Biochemist: This site on Pcc1, a DPANN-group protein annotated as a transcription factor, mixes greasy and charged side chains across helices and loops. How does a nanobody cover the first kind without stranding the second away from water?

The target sequence is MKFRSKLSVYDDPATLHNVFSPEIEERARSQVSLKKAKGHVEFDIKADDAVAFRATVNSLMKLLLVFEKMKVLADGK

The starting nanobody is QVQLVETGGGLVQPGGSLRLSCTASGFTVSNHIMTWYRQAPGKQRELVAVISSYKNYTNYTDSVRGRFTISRDNTKNMVYLQMNSLKPEDTAVYYCNVVLLDSWGQGTQVTVSS

Folding the sequences together gives this model.
């Protein structure tokens, strides 16, 4: 059973891409790639099984939650 | 093998200062988002501070903003938390964490008591 997902994050695409690019690692049973688009970043997630898919999504969500906290400071609010 | 070791905790009076250190091995801190969390007795673990690998972005929970400073030393592969103007409410076990690798240290106790 293979999984595919695309997550669009509507925020500063340059900052998102630069912050997340060093964090993205190739995994044995999954891949994550980043694409900058106008007004958002797309995370293209592919996994060979449900366990790998869940692990990849969980890791990505943890990073996005921390980024959201960081962005509040950068905006001065 | 990924390992995080926190040091620098202790007993301090209100208004005092401490610097916590986090020694990392098995990965390079400069390439990752690093965080400090704390857990007070009877409370959930809460995010205290974060530092990004990009543009040295930092953020803090509101209760410590202006008093705590997160930093890192890439040559020593270490992360620091400078804690100033300490209050009894800052009493907790402090944990260093690397978000992507979901790895935690054993924590270091900070006690602020008059």
């Amino acid at each position: 059973m293979k999984f595919r997902s695309k997550l669009s994050v509507y925020d500063d695409p340059a900052t998102l891409h630069n912050v997340f690019s060093p964090e993205i690692e190739e995994r044995a049973r999954s891949q994550v790639s980043l694409k900058k688009a106008k007004g958002h970043v797309e995370f293209d997630i592919k996994a060979d099984d449900a366990v790998a898919f869940r692990a990849t999504v969980n890791s990505l969500m943890k990073l996005l939650l921390v980024f959201e906290k960081m962005k509040v400071l950068a905006d001065g609010k | 093998q990924v390992q995080l070791v926190e040091t620098g905790g202790g007993l301090v009076q209100p208004g005092g200062s401490l610097r916590l250190s986090c020694t990392a091995s098995g990965f390079t801190v400069s390439n990752h988002i690093m965080t400090w969390y704390r857990q007070a007795p009877g409370k959930q673990r809460e995010l205290v501070a974060v530092i990004s690998s990009y543009k040295n972005y930092t953020n803090y929970t509101d209760s410590v903003r202006g008093r705590f400073t997160i930093s890192r030393d890439n040559t020593k592969n270490m992360v620091y938390l400078q804690m100033n103007s300490l209050k009894p409410e800052d009493t907790a076990v402090y944990y260093c964490n690397v978000v992507l690798l979901d790895s935690w240290g054993q924590g270091t106790q900070v006690t602020v008591s008059s």

Structural biologist: At the start, the model cannot place that nanobody with confidence. All structures and outcomes here are computed predictions, plausible but untested by experiment. Numbering runs sequentially along each chain, without an antibody scheme. Changes are always to the binder, and each candidate is compared with the working design, the best so far.

Biochemist: What happens with T35N in CDR1, plus V50L and S53V in CDR2?

Structural biologist: That candidate comes out behind in the prediction. The changes add an amide and enlarge two side chains, but with no reliable pose before or after, contacts cannot explain the result.

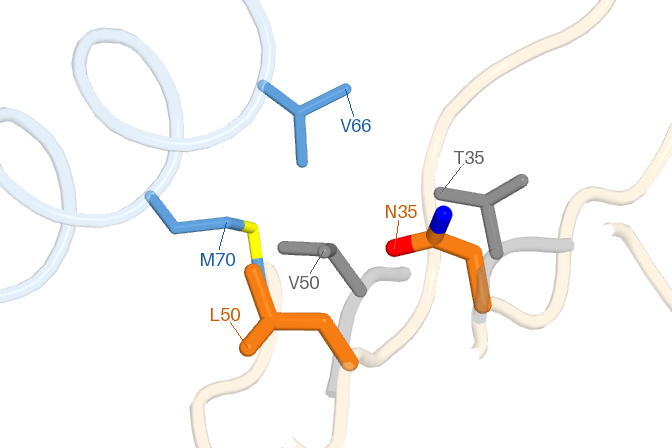
V50L and T35N beside target V66 and M70, with old side chains gray, new ones orange and target residues blue. These views use one predicted model apiece and draw its polar contacts as dashes; the text counts only contacts that most of the models share.

Biochemist: And T35Y with N59F, in CDR2?

Structural biologist: It is less likely to bind, by the model. Two aromatic rings replace small polar groups, yet the placement remains uncertain. We keep the starting sequence.

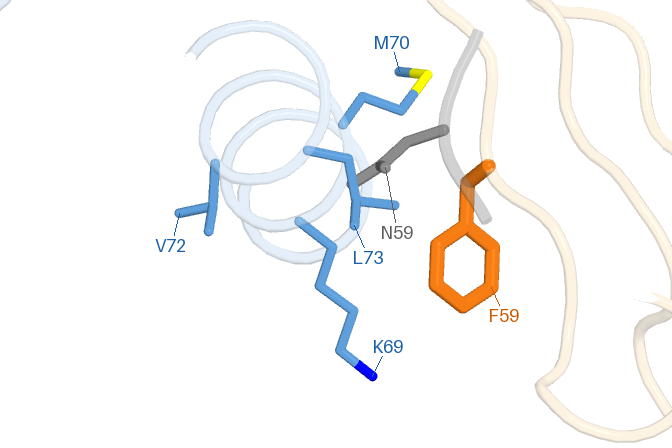
N59F with target K69, M70, V72 and L73.

Biochemist: What about L100Y, in CDR3?

Structural biologist: This is predicted to strengthen binding, and it becomes the working design. A credible pose appears, with the tyrosine against target E23, I24, R27, S59, L60 and L63. A broad ring with a polar tip plausibly suits this mixture of hydrocarbon and charge better than leucine does.

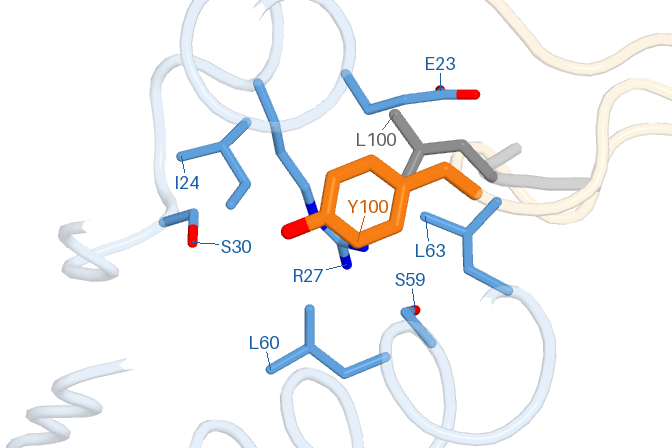
L100Y with target E23, I24, R27, S59, L60 and L63.

Biochemist: Suppose we combine S53L, Y100L and, also in CDR3, D102Y.

Structural biologist: The candidate falls far behind in the prediction, and the pose becomes unreliable again. Binder S53 only grazes target N18 and V19 beforehand, but the other changes remove the tyrosine's packing and the salt bridge from binder D102 to target K62. Either loss could matter, and this combination cannot separate them.

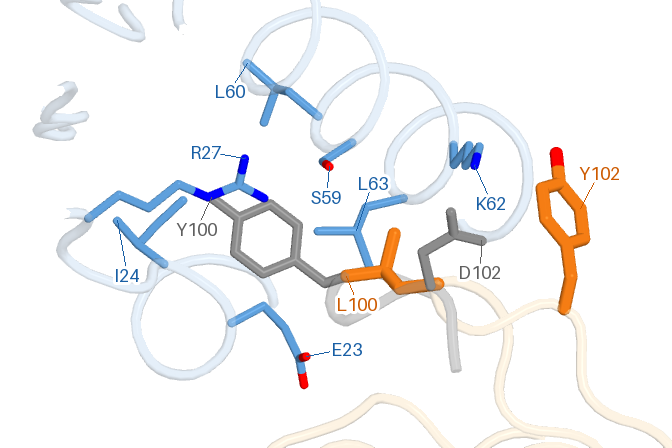
Y100L and D102Y with target residues including E23, R27, K62 and L63.

Biochemist: How does N31F fare, in CDR1?

Structural biologist: Predicted binding is about the same, so it is not kept. The asparagine rests against target P22, whereas the larger phenylalanine merely brushes P22 and E23. The extra hydrophobic area seems to find little to cover.

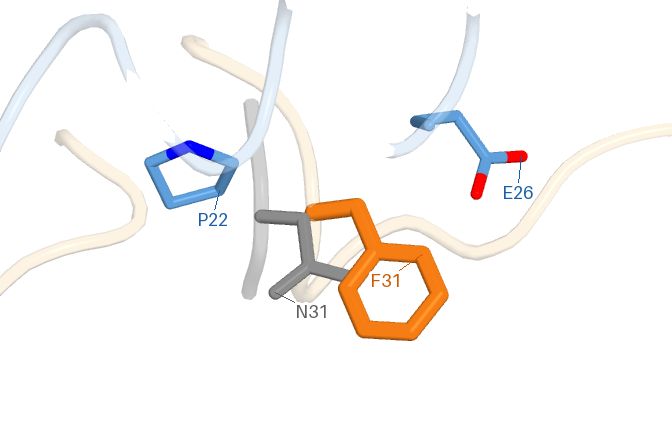
N31F with target P22 and E26.

Biochemist: And N31M together with I33P, in the same loop?

Structural biologist: That is predicted to weaken binding greatly, leaving no dependable pose. In the working design, binder I33 contacts target V19 and L63, and its backbone hydrogen-bonds to target E23. Proline has no backbone NH to donate, which makes it a suspect, though the methionine may contribute.

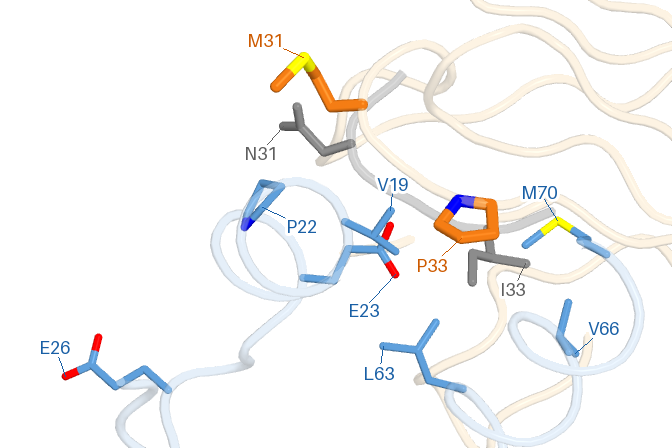
I33P and N31M with target V19, P22, E23 and L63.

Biochemist: What of I33L with S52G, in CDR2?

Structural biologist: The prediction is essentially level, and the working design stays. Leucine preserves the backbone bond to target E23 and the contact with L63, while trading V19 for V66. Glycine gives up the serine's contact with target M70. Together, these shifts appear tolerable.

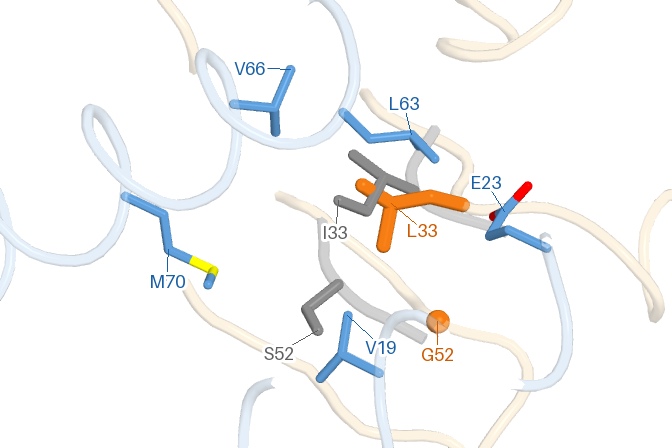
I33L and S52G with target V19, E23, L63, V66 and M70.

Biochemist: What do two arginines do, N31R and N59R?

Structural biologist: They come out ahead in the prediction, and both are carried forward. Binder R31 still lies against target P22, but adds a hydrogen bond to its backbone and a backbone-to-backbone bond with target E23. Binder R59 extends the asparagine's contacts with target M70 and L73 to A74. Arginine offers both a long stem for packing and a tip that donates hydrogen bonds, though neither change earns the credit alone.

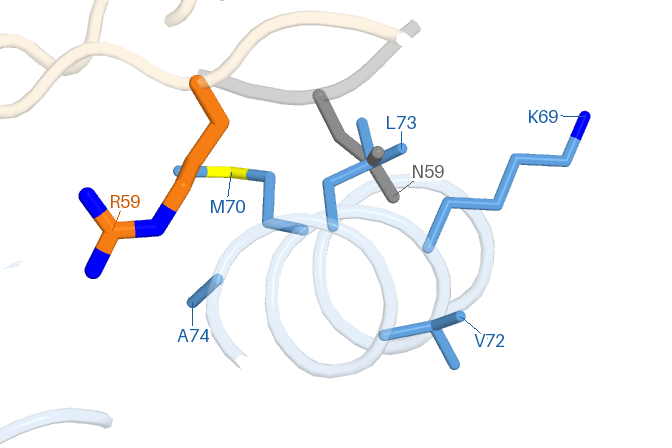
N59R with target K69, M70, V72, L73 and A74.

Biochemist: And Y54N with R59T, both in CDR2?

Structural biologist: By the model, this pair is less likely to bind. Binder Y54 hydrogen-bonds to target N18 and covers N18 and V19, while asparagine holds no lasting contact. Threonine keeps target M70 and L73 but loses A74. Both side chains shrink, and the lost coverage probably outweighs some new packing by binder I33 and V50.

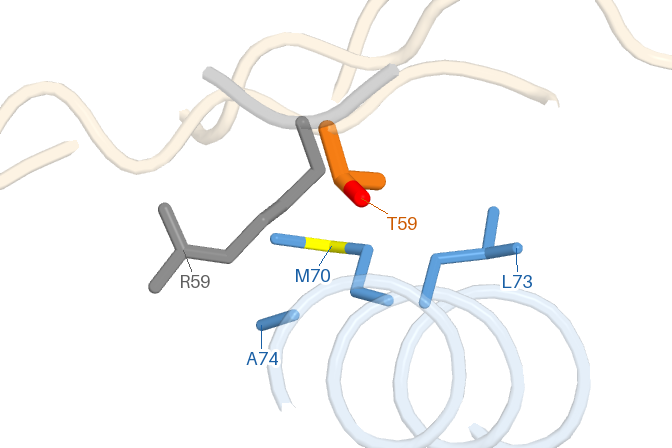
R59T with target M70, L73 and A74.

Biochemist: What does L101F do, in CDR3?

Structural biologist: It leaves predicted binding roughly unchanged and is set aside. Phenylalanine reaches target E25, where leucine has no stable partner, and binder R31 and H32 meet E25 too. However, binder Y100 loses its packing with target E23 and L60, so gains and losses may cancel.

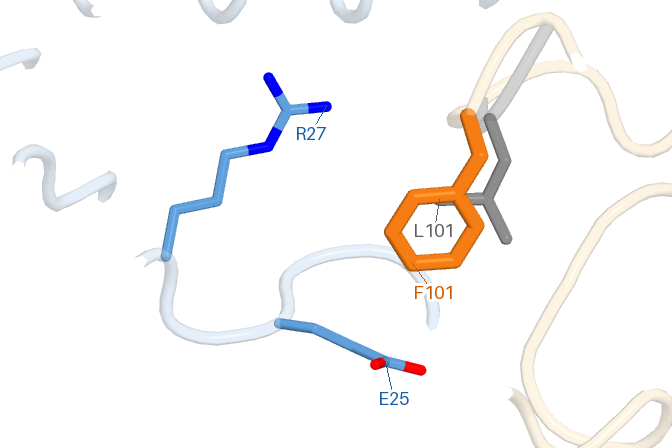
L101F with target E25 and R27.

Biochemist: How about Y54W and Y57F, in CDR2?

Structural biologist: The model finds little difference, so neither is adopted. Tryptophan loses the hydrogen bond to target N18 but covers T15 as well as N18 and V19. Phenylalanine touches target M70 just as the tyrosine does. Both positions seem to accept another aromatic ring.

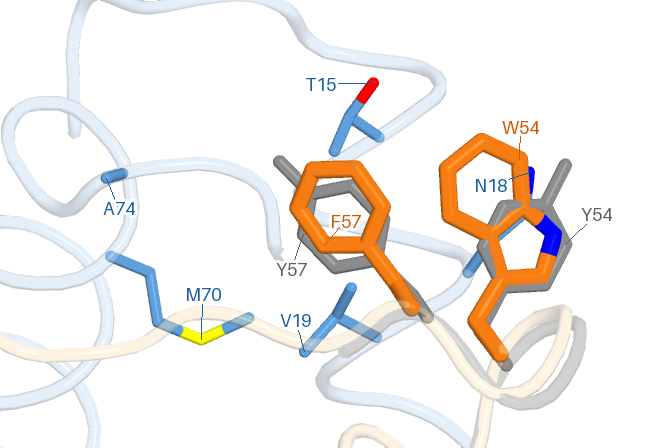
Y54W and Y57F with target T15, N18, V19, M70 and A74.

Biochemist: With glutamates nearby on the target, what does Y100K do?

Structural biologist: It is predicted to weaken binding. Lysine forms a salt bridge with target E25 and a hydrogen bond to the backbone of E23, but abandons the tyrosine's contacts with target I24, R27, S59, L60 and L63, including a backbone bond to S59. Binder R31 also lets go of target P22. An exposed charge pair apparently cannot replace a well-seated ring.

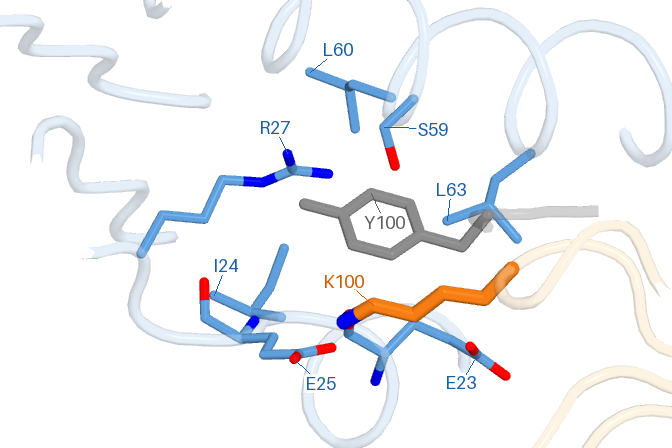
Y100K with target residues including E23, E25, S59 and L63.

Biochemist: And V99P, in CDR3?

Structural biologist: This candidate is more likely to bind, by the model, and becomes the working design. Valine touches target K62, L63 and V66, while proline here retains only V66. Elsewhere, binder R31, L47 and V50 gain contacts with target E25, L73 and V66, respectively, and binder Y100 loses target R27. The local contacts do not explain the gain; proline may steady the loop by restricting its backbone.

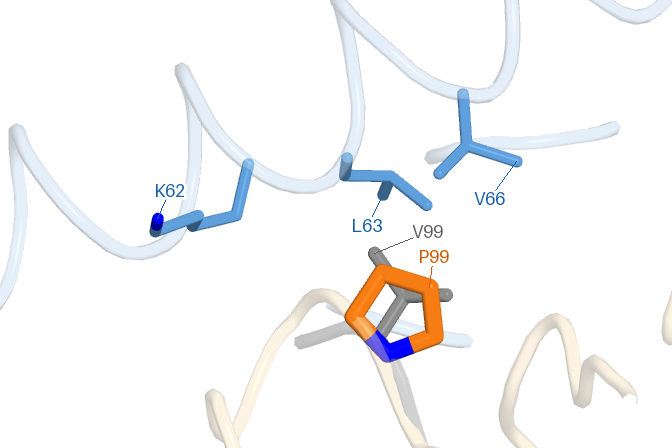
V99P with target K62, L63 and V66.

Biochemist: What if Y54F removes just that hydroxyl?

Structural biologist: The prediction hardly moves, and tyrosine stays. The ring still covers target N18 and V19, without the hydrogen bond to N18. Taken with the tryptophan and asparagine candidates, that suggests the ring matters more than the bond.

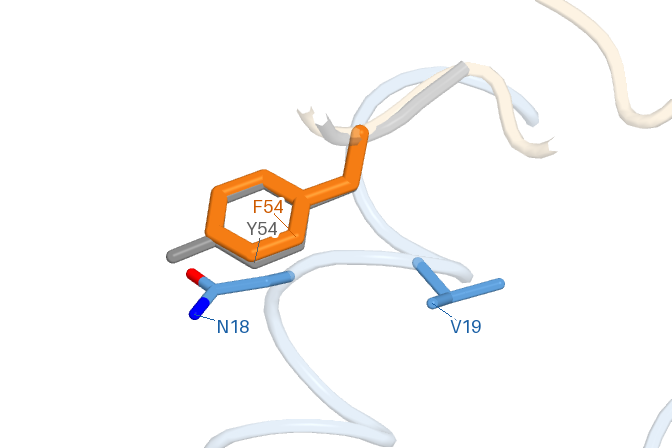
Y54F with target N18 and V19.

Biochemist: What about S52L combined with L101F?

Structural biologist: The pair comes out ahead in the prediction, and both changes are kept. Serine only skims target V19 and M70, whereas leucine settles against both, a natural hydrophobic match. Binder F101 lightly touches target E25. Since L101F alone makes little difference in an earlier design, leucine is the likelier contributor, but it is not isolated here.

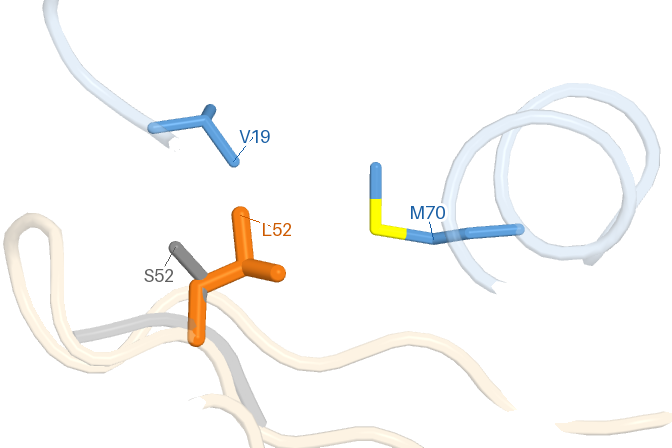
S52L with target V19 and M70.

Biochemist: And T28S and T35V in CDR1, along with Y57I?

Structural biologist: Together they are predicted to strengthen binding, and all three enter the working design. Valine replaces threonine's hydroxyl with a methyl group, and a glancing touch on target V66 becomes proper packing. Binder positions 28 and 57 have no consistent target contact before or after. Elsewhere, binder Y60 gains contact with target D75 as binder R59 loses a salt bridge to it. The valine offers the simplest explanation, though the three changes cannot be separated.

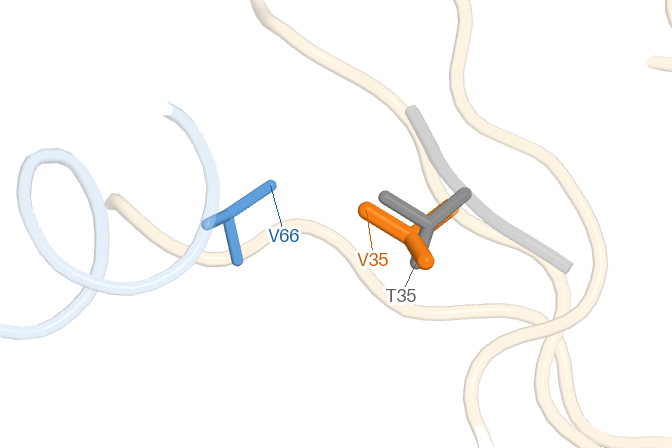
T35V with target V66.

Biochemist: What does L52H do?

Structural biologist: It makes the nanobody far less likely to bind, by the model, so leucine stays. Histidine touches the same target residues, V19 and M70, so contacts alone do not explain the drop. Perhaps a bulky polar ring is costly to bury against those greasy side chains, in a way that a small serine or glycine is not.

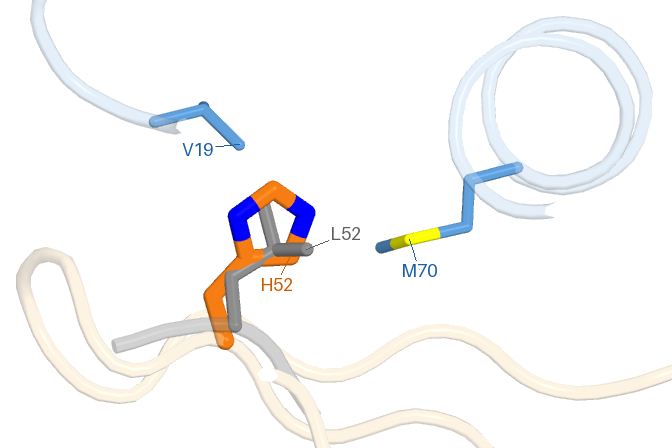
L52H with target V19 and M70.

Biochemist: Which design is best overall?

Structural biologist: The one carrying T28S, N31R, T35V, S52L, Y57I, N59R, V99P, L100Y and L101F. It comes out far ahead of the start in the prediction, with a confidently modelled interface.

Its sequence is QVQLVETGGGLVQPGGSLRLSCTASGFSVSRHIMVWYRQAPGKQRELVAVILSYKNITRYTDSVRGRFTISRDNTKNMVYLQMNSLKPEDTAVYYCNVPYFDSWGQGTQVTVSS

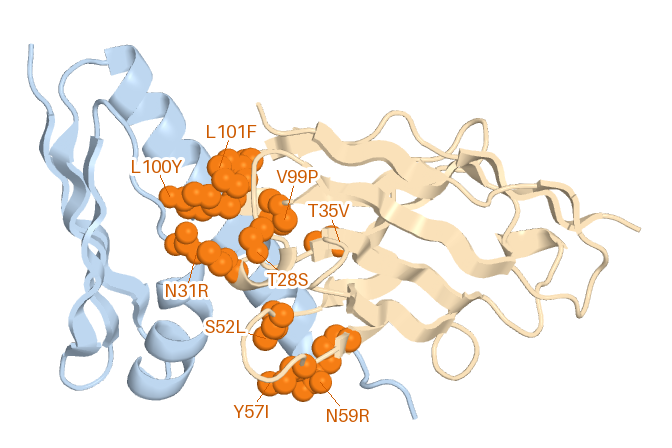
The whole final complex, with the target pale blue, the binder pale orange and side chains that differ from the start as orange spheres.

Biochemist: So what does this target want from a binder?

Structural biologist: The predictions favor tyrosine at binder position 100, spanning target E23, E25, R27, S59 and L63, with proline before it at 99. They favor nonpolar side chains at binder 33, 35, 50 and 52, covering the patch formed by target V19, L63, V66 and M70, and an aromatic ring at binder 54 over target N18 and V19.

Around that core, the favored design uses polar groups. Binder R31 bonds to the target backbone and pairs with E25, binder H32 hydrogen-bonds to target E23 and E25, and binder D102 meets target N58 and K62. Binder R59, with framework residues Y60 and R65, lies along the target's stretch from M70 to K77.

The predictions argue against leucine or lysine at binder 100 and histidine at 52. Less certainly, because they come with other changes, they discourage proline at 33, tyrosine at 102, and short side chains at 54 and 59. Above all, they favor matching each side chain to the surface it covers, since an added contact, even a salt bridge, need not improve predicted binding.